Client: My target is a STAS/SEC14 domain-containing protein from an unclassified Maricaulis, and the sequence may be just one domain. The site is mostly helical, with oily side chains interspersed among charged ones. How does a minibinder cover the former without stranding the latter away from water?

The target is: MQDNRFGFRIDQDAEHGLVTQEIWGVTTPEGLADSAQALGEVCEQNRWPRILMLVSRSDARFSPAQFIAMFEGFVTAFPYVRRIAYTLDLEAHDTEQMLLDTLAWRHQIKVGFFDDVAQARRWVTAS

The 72-residue starting binder is: MFSLLFFTRREVEEYFEDLEEANDDYLDDVEESGELDPEQRRRRKEILREVREDFEEEREEAREEAERERRR

Consultant: The structures here are computed models, so every effect on binding is a prediction. Each design is compared with the parent sequence, meaning the best so far. The starting binder has no reliable placement on the target, so its residues have no contacts to cite.

Client: Take binder replacements L4K in the opening loop, N23F in helix 1 and E58R in helix 2. Should they be avoided?

Consultant: As a set, yes: predicted binding drops, and the binder remains unplaced. They add positive charge and an aromatic ring, but no contacts explain the loss. We keep the starting sequence.

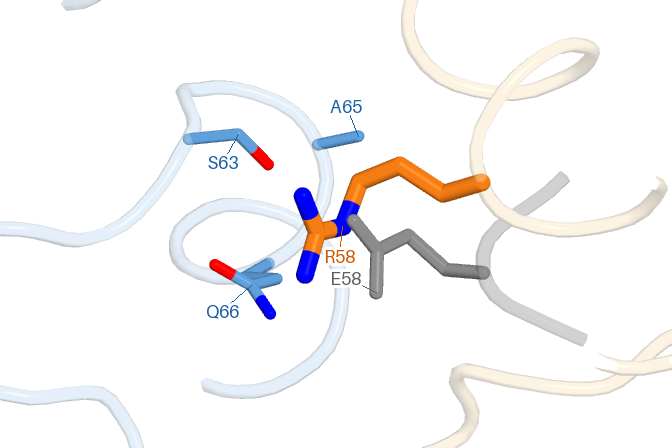
E58R near target S63, A65 and Q66; close-ups show the old side chain in gray, the new one in orange and target residues in blue. These views use one predicted model apiece and draw its polar contacts as dashes; the description keeps to bonds found in a majority of the models.

Client: Do D18E and L19V in helix 1, with R43A in helix 2, do anything to binding at all?

Consultant: Not really; the prediction is neutral. Lengthening an acid, shortening a hydrophobic side chain and removing a positive charge still leave the placement uncertain. None is kept.

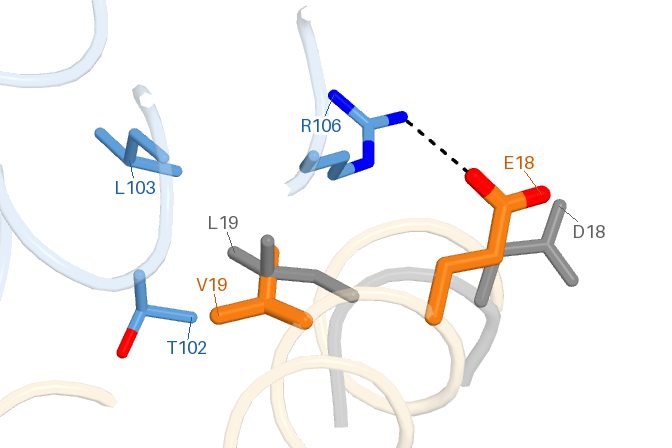
L19V and D18E with target T102, L103 and R106.

Client: Do A22F and Y26Q, both in helix 1, reduce affinity for the target?

Consultant: Yes, predicted affinity decreases. One position gains a ring and another loses one, but without a dependable model of the complex I can't blame either. The parent sequence stays.

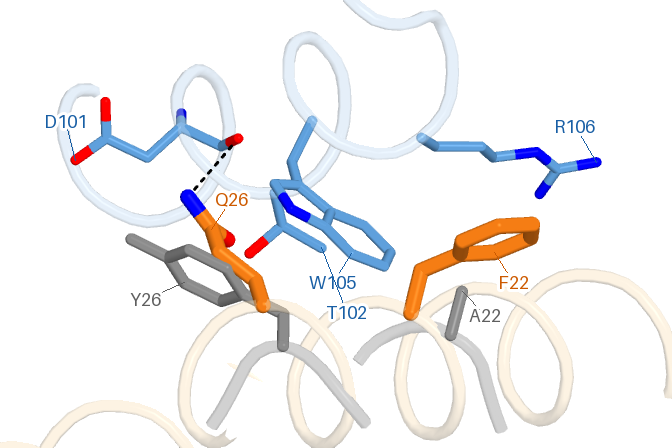
Y26Q and A22F with target D101, T102, W105 and R106.

Client: Up, down, or flat: binding after M1L, at the tip of the opening loop?

Consultant: Flat, as modelled. Leucine grazes target G73 and F74. Exchanging one oily side chain for another at a probably mobile chain end seems to offer little, and it isn't carried forward.

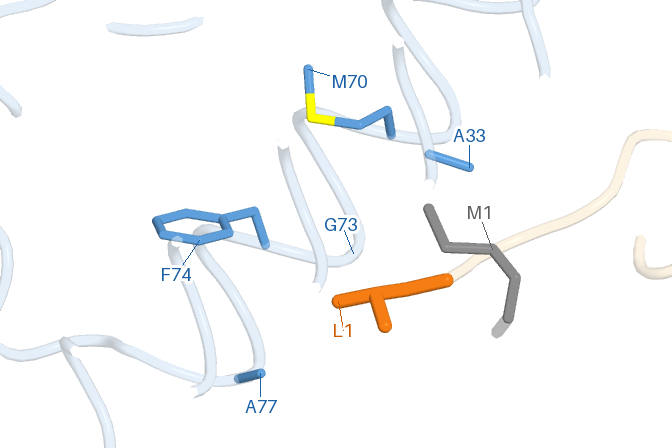
M1L with target A33, M70, G73, F74 and A77.

Client: Evaluate A22F paired with F55Y, in helix 2, against the parent sequence.

Consultant: The pair is predicted to underperform, with no settled binding position, and is dropped. Both designs containing F22 fare worse, which casts suspicion on a bulky ring there, though neither isolates it.

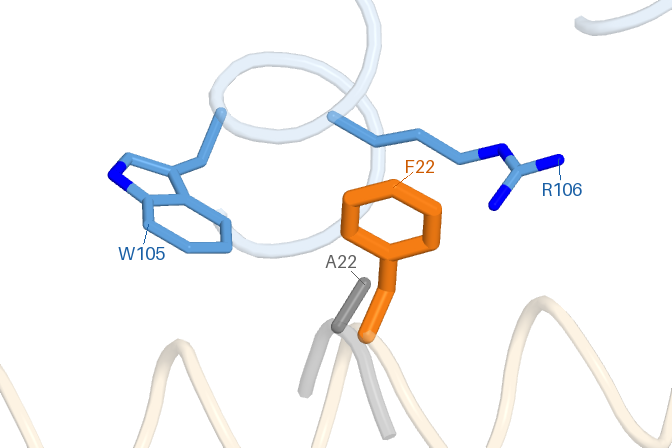
A22F with target W105 and R106.

Client: Should I avoid combining the loop replacements M1L and L36V with R44Y in helix 2?

Consultant: Yes, modelled binding falls, and no trustworthy interface emerges. M1L alone is neutral, which points toward the other replacements or the combination. We discard the set.

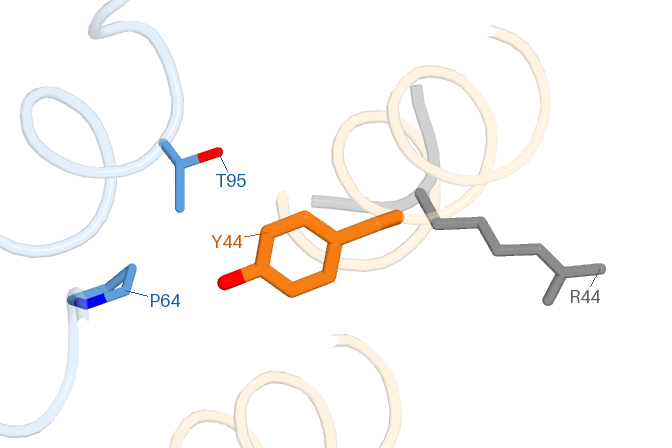
R44Y with target P64 and T95, the old binder overlaid on the new pose.

Client: Does R44K alone do anything to binding?

Consultant: Yes, it is predicted to weaken it. Lysine keeps the charge but lacks arginine's flat, hydrogen-bonding guanidinium group. The binder is still unplaced, so I can only infer that charge isn't all that matters here. R44 stays.

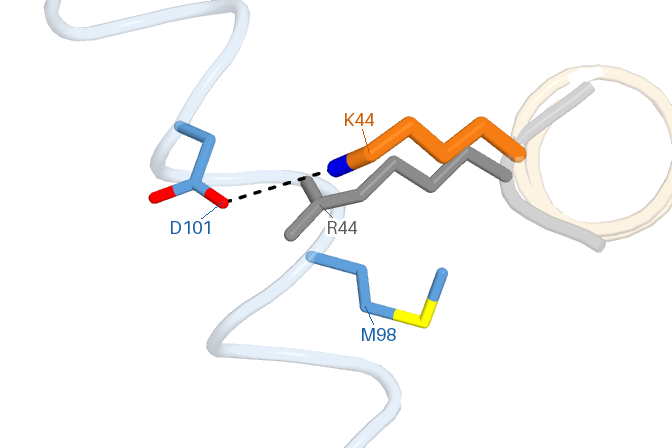
R44K with target M98 and D101.

Client: Do Y15K and N23Y in helix 1, plus E58T in helix 2, reduce affinity?

Consultant: Yes, computed affinity goes down. Position 15 trades a ring for a flexible cation, 23 gains a ring and 58 loses its acid. No reliable contacts tell these effects apart, and none is retained.

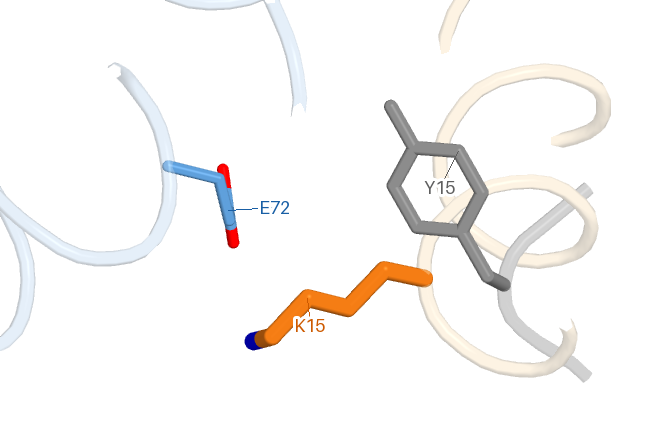
Y15K with target E72, the old binder overlaid on the new pose.

Client: Up, down, or flat after D29N in helix 1?

Consultant: Up, in the prediction. The binder now takes a definite position, with N29 resting against target W105. Asparagine is about aspartate's size but uncharged, so it probably pays less for shedding water beside a tryptophan ring. This becomes the parent sequence.

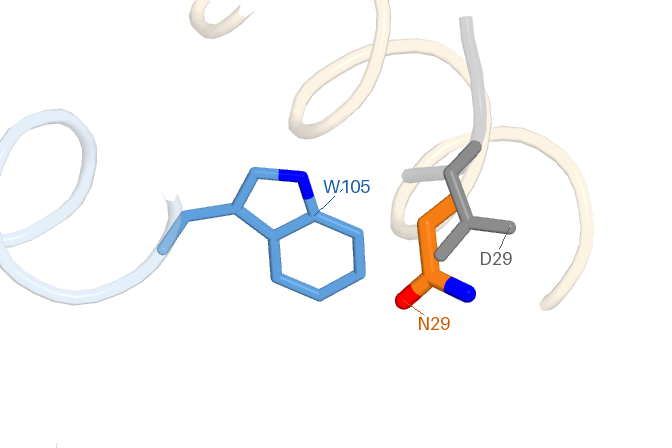
D29N with target W105.

Client: Then evaluate Y15P with E58D. What do the old residues touch?

Consultant: Binder Y15 lies against target I68, E72 and R106 and hydrogen-bonds to E72, while binder E58 hydrogen-bonds to target S63. The design is predicted to underperform badly, losing its defined placement. Proline removes the ring and hydroxyl and tends to disrupt a helix, while the shorter aspartate may not reach S63. Either could contribute, and neither is kept.

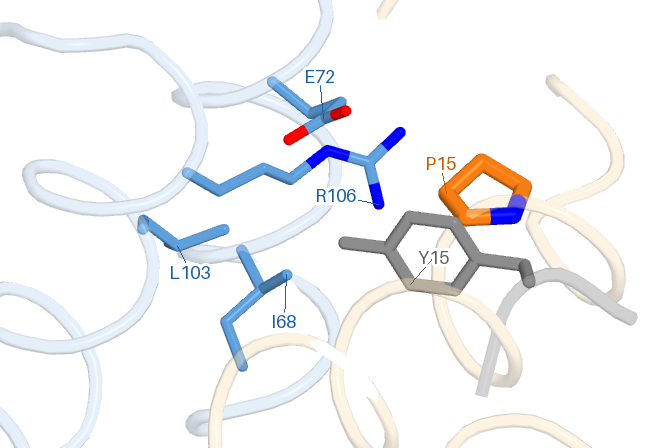
Y15P with target I68, E72, L103 and R106.

Client: Should L4V, N23R and N29D be avoided? In the parent sequence, L4 brushes target A69, N23 sits against target T102 with a hydrogen bond, and N29 meets W105.

Consultant: Together, yes. Predicted binding drops and the placement becomes uncertain. Restoring the charge at 29 undoes the earlier gain, which may be explanation enough, so this says little about valine or arginine. We keep the parent sequence.

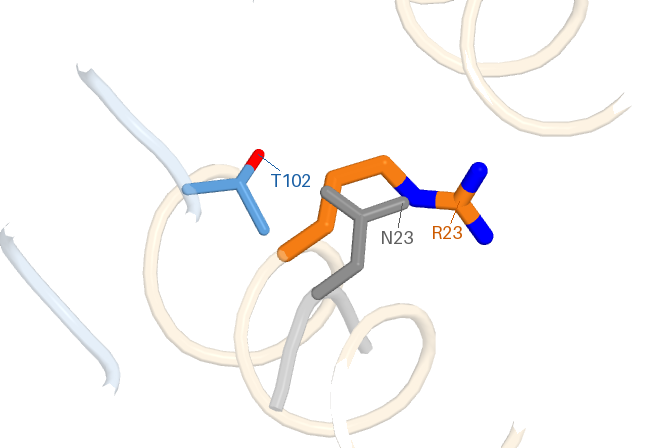
N23R with target T102.

Client: Binder A22 contacts target R106, binder D25 lies on target W105 and hydrogen-bonds to it, and E58 bonds to S63. Do A22S, D25N and E58Y do anything to binding?

Consultant: Yes, they weaken it in the model, leaving no clear binding position. Tyrosine may be unable to copy the glutamate's bond, and asparagine is a weaker acceptor than aspartate. Neutralizing an acid near W105 is evidently no guarantee of a gain, though the effects are mixed here. All are dropped.

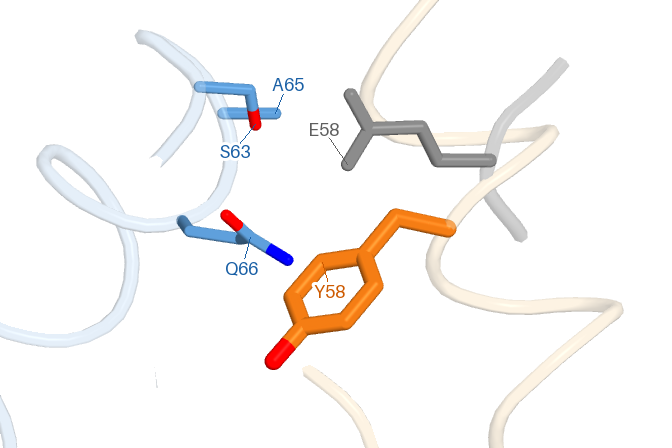
E58Y with target S63, A65 and Q66.

Client: Do F2Y and N23T reduce affinity? F2, in the opening loop, covers target A69 and G73, and N23 has its bond to T102.

Consultant: Yes, expected affinity decreases, and the binder loses its placement. A hydroxyl may be unwelcome on that small nonpolar patch, and threonine's branching near the backbone may suit helix 1 poorly. Neither idea is tested separately, and the parent sequence stands.

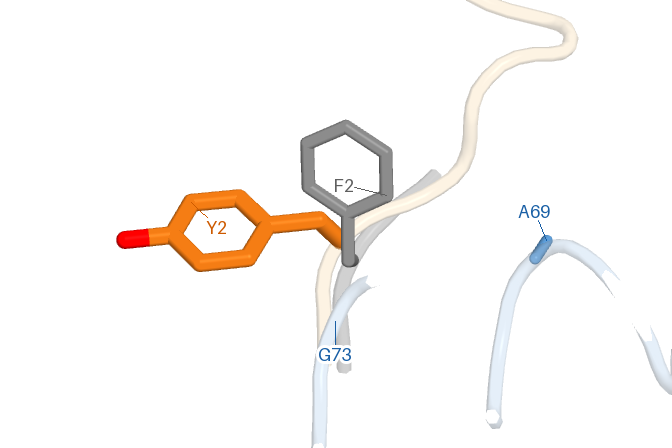
F2Y with target A69 and G73.

Client: Up, down, or flat for N23L with N29I, replacing the amides that meet target T102 and W105?

Consultant: Predicted down, with no dependable interface. Both side chains become hydrophobic, so simply adding oily surface seems insufficient. Position 29 may prefer a neutral polar group to either an acid or a branched hydrocarbon, although N23L confounds that reading. Neither is kept.

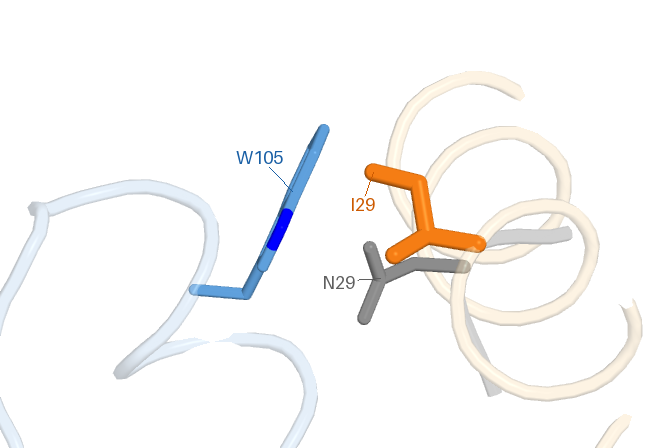
N29I with target W105.

Client: Evaluate R44Y with R59W, both in helix 2. R44 lies on target M98 and forms a salt bridge with target D101; R59 has no lasting target contact.

Consultant: This design is predicted to outperform the parent sequence by a wide margin, and replaces it. Y44 fits against M98 and D101 and hydrogen-bonds to D101, while W59 makes no persistent contact. A ring plausibly covers methionine well as its hydroxyl satisfies the acid. That makes Y44 the likelier contributor, but it isn't isolated. It also appears in the unfavorable design with M1L and L36V, before N29 is present, so context seems to matter.

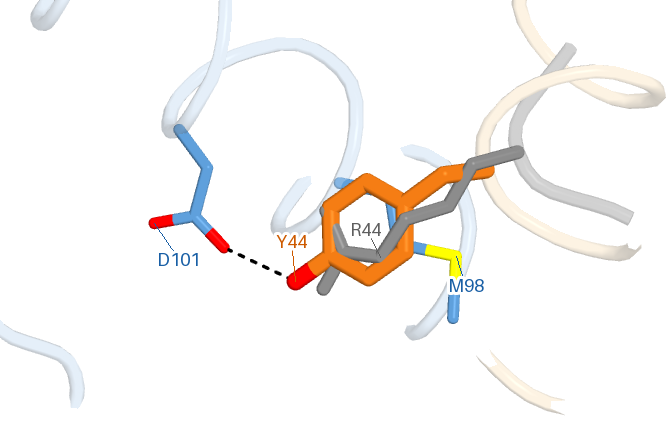
R44Y with target M98 and D101.

Client: Should L4K, L19N and Y44W be avoided? L4 now skims target A65, L19 nestles against target T102 and L103, and Y44 engages M98 and D101.

Consultant: Yes, as a group: predicted binding drops sharply and the placement is lost. Tryptophan is bulkier and lacks the hydroxyl that bonds to D101, while asparagine at 19 gives up a hydrophobic contact. Both are plausible causes, and lysine can't be cleared. The parent sequence stays.

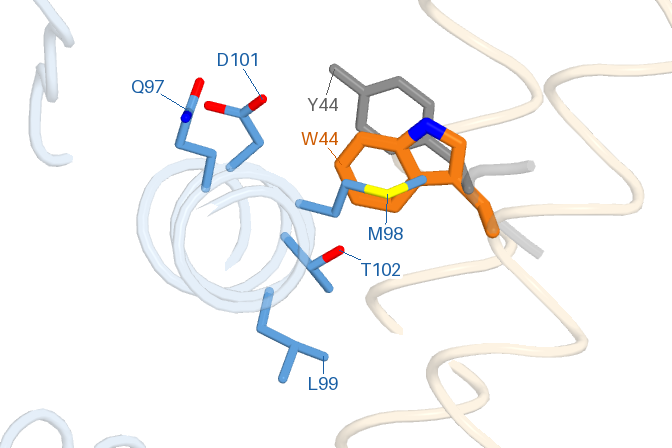
Y44W with target Q97, M98, L99, D101 and T102.

Client: Do D18E, A22N and N23L do anything to binding? In helix 1, D18 only just reaches target R106, A22 rests against it, and N23 contacts T102 with a hydrogen bond.

Consultant: Yes, they are predicted to strengthen it, and all are kept. E18 forms a salt bridge with R106, presumably through its extra reach, and N22 adds a hydrogen bond while staying against that arginine. L23 gives up the bond to T102 and hardly touches it. Elsewhere, binder I47 gains contact with target D94 and binder L48 with M98, while binder L19 loses L103 and binder R43 stops packing against M98.

Better pairing with R106 is the likely reason, but no replacement earns sole credit. D18E and N23L each appear in earlier combinations that bring no gain.

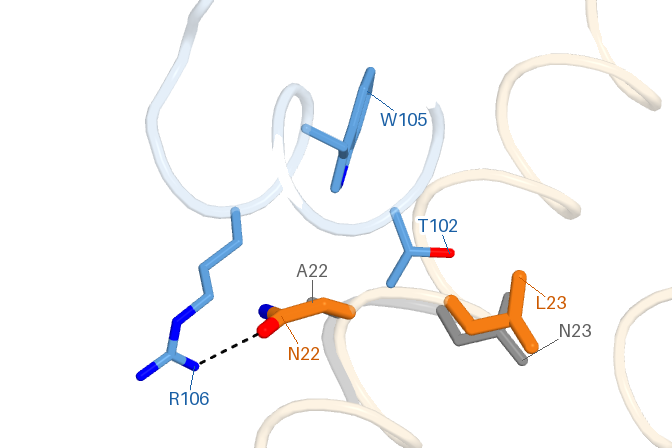
A22N and N23L with target T102, W105 and R106.

Client: Which design is best overall?

Consultant: That last one, carrying D18E, A22N, N23L, D29N, R44Y and R59W. It is predicted to bind far better than the start, with a confidently modelled interface.

Its sequence is: MFSLLFFTRREVEEYFEELEENLDDYLDNVEESGELDPEQRRRYKEILREVREDFEEEWEEAREEAERERRR

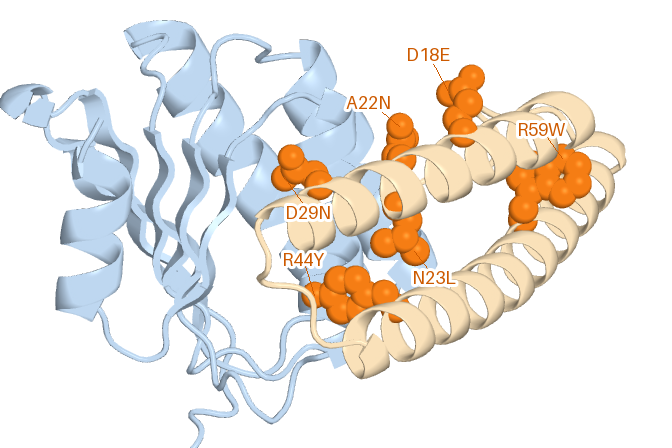
The whole final complex, with the target pale blue, the binder pale orange and side chains that differ from the start as orange spheres.

Client: So what does this target want from a binder?

Consultant: On helix 1, the predictions favor polar partners for target R106: a long acid at binder position 18 and an amide at 22. Target W105 is flanked by binder D25, Y26 and a neutral N29, the only replacement that helps by itself. Tyrosines suit the places where nonpolar surface adjoins an acid, with binder Y15 at target I68 and E72, Y26 at W105 and D101, and Y44 at M98 and D101.

The modelled hydrophobic contacts come from binder I47 and L48 around target M98, V51 on P64, F55 on A65, F2 on A69 and L19 on T102. Binder R43 pairs with target D94, and binder E58 bonds to target S63.

The predictions argue against aspartate at 29 and, in the starting sequence, lysine at 44. More tentatively, since these changes come in groups, they disfavor proline or lysine at 15, a polar residue at 19, a large ring at 22, isoleucine at 29, tryptophan at 44 and giving up the glutamate at 58.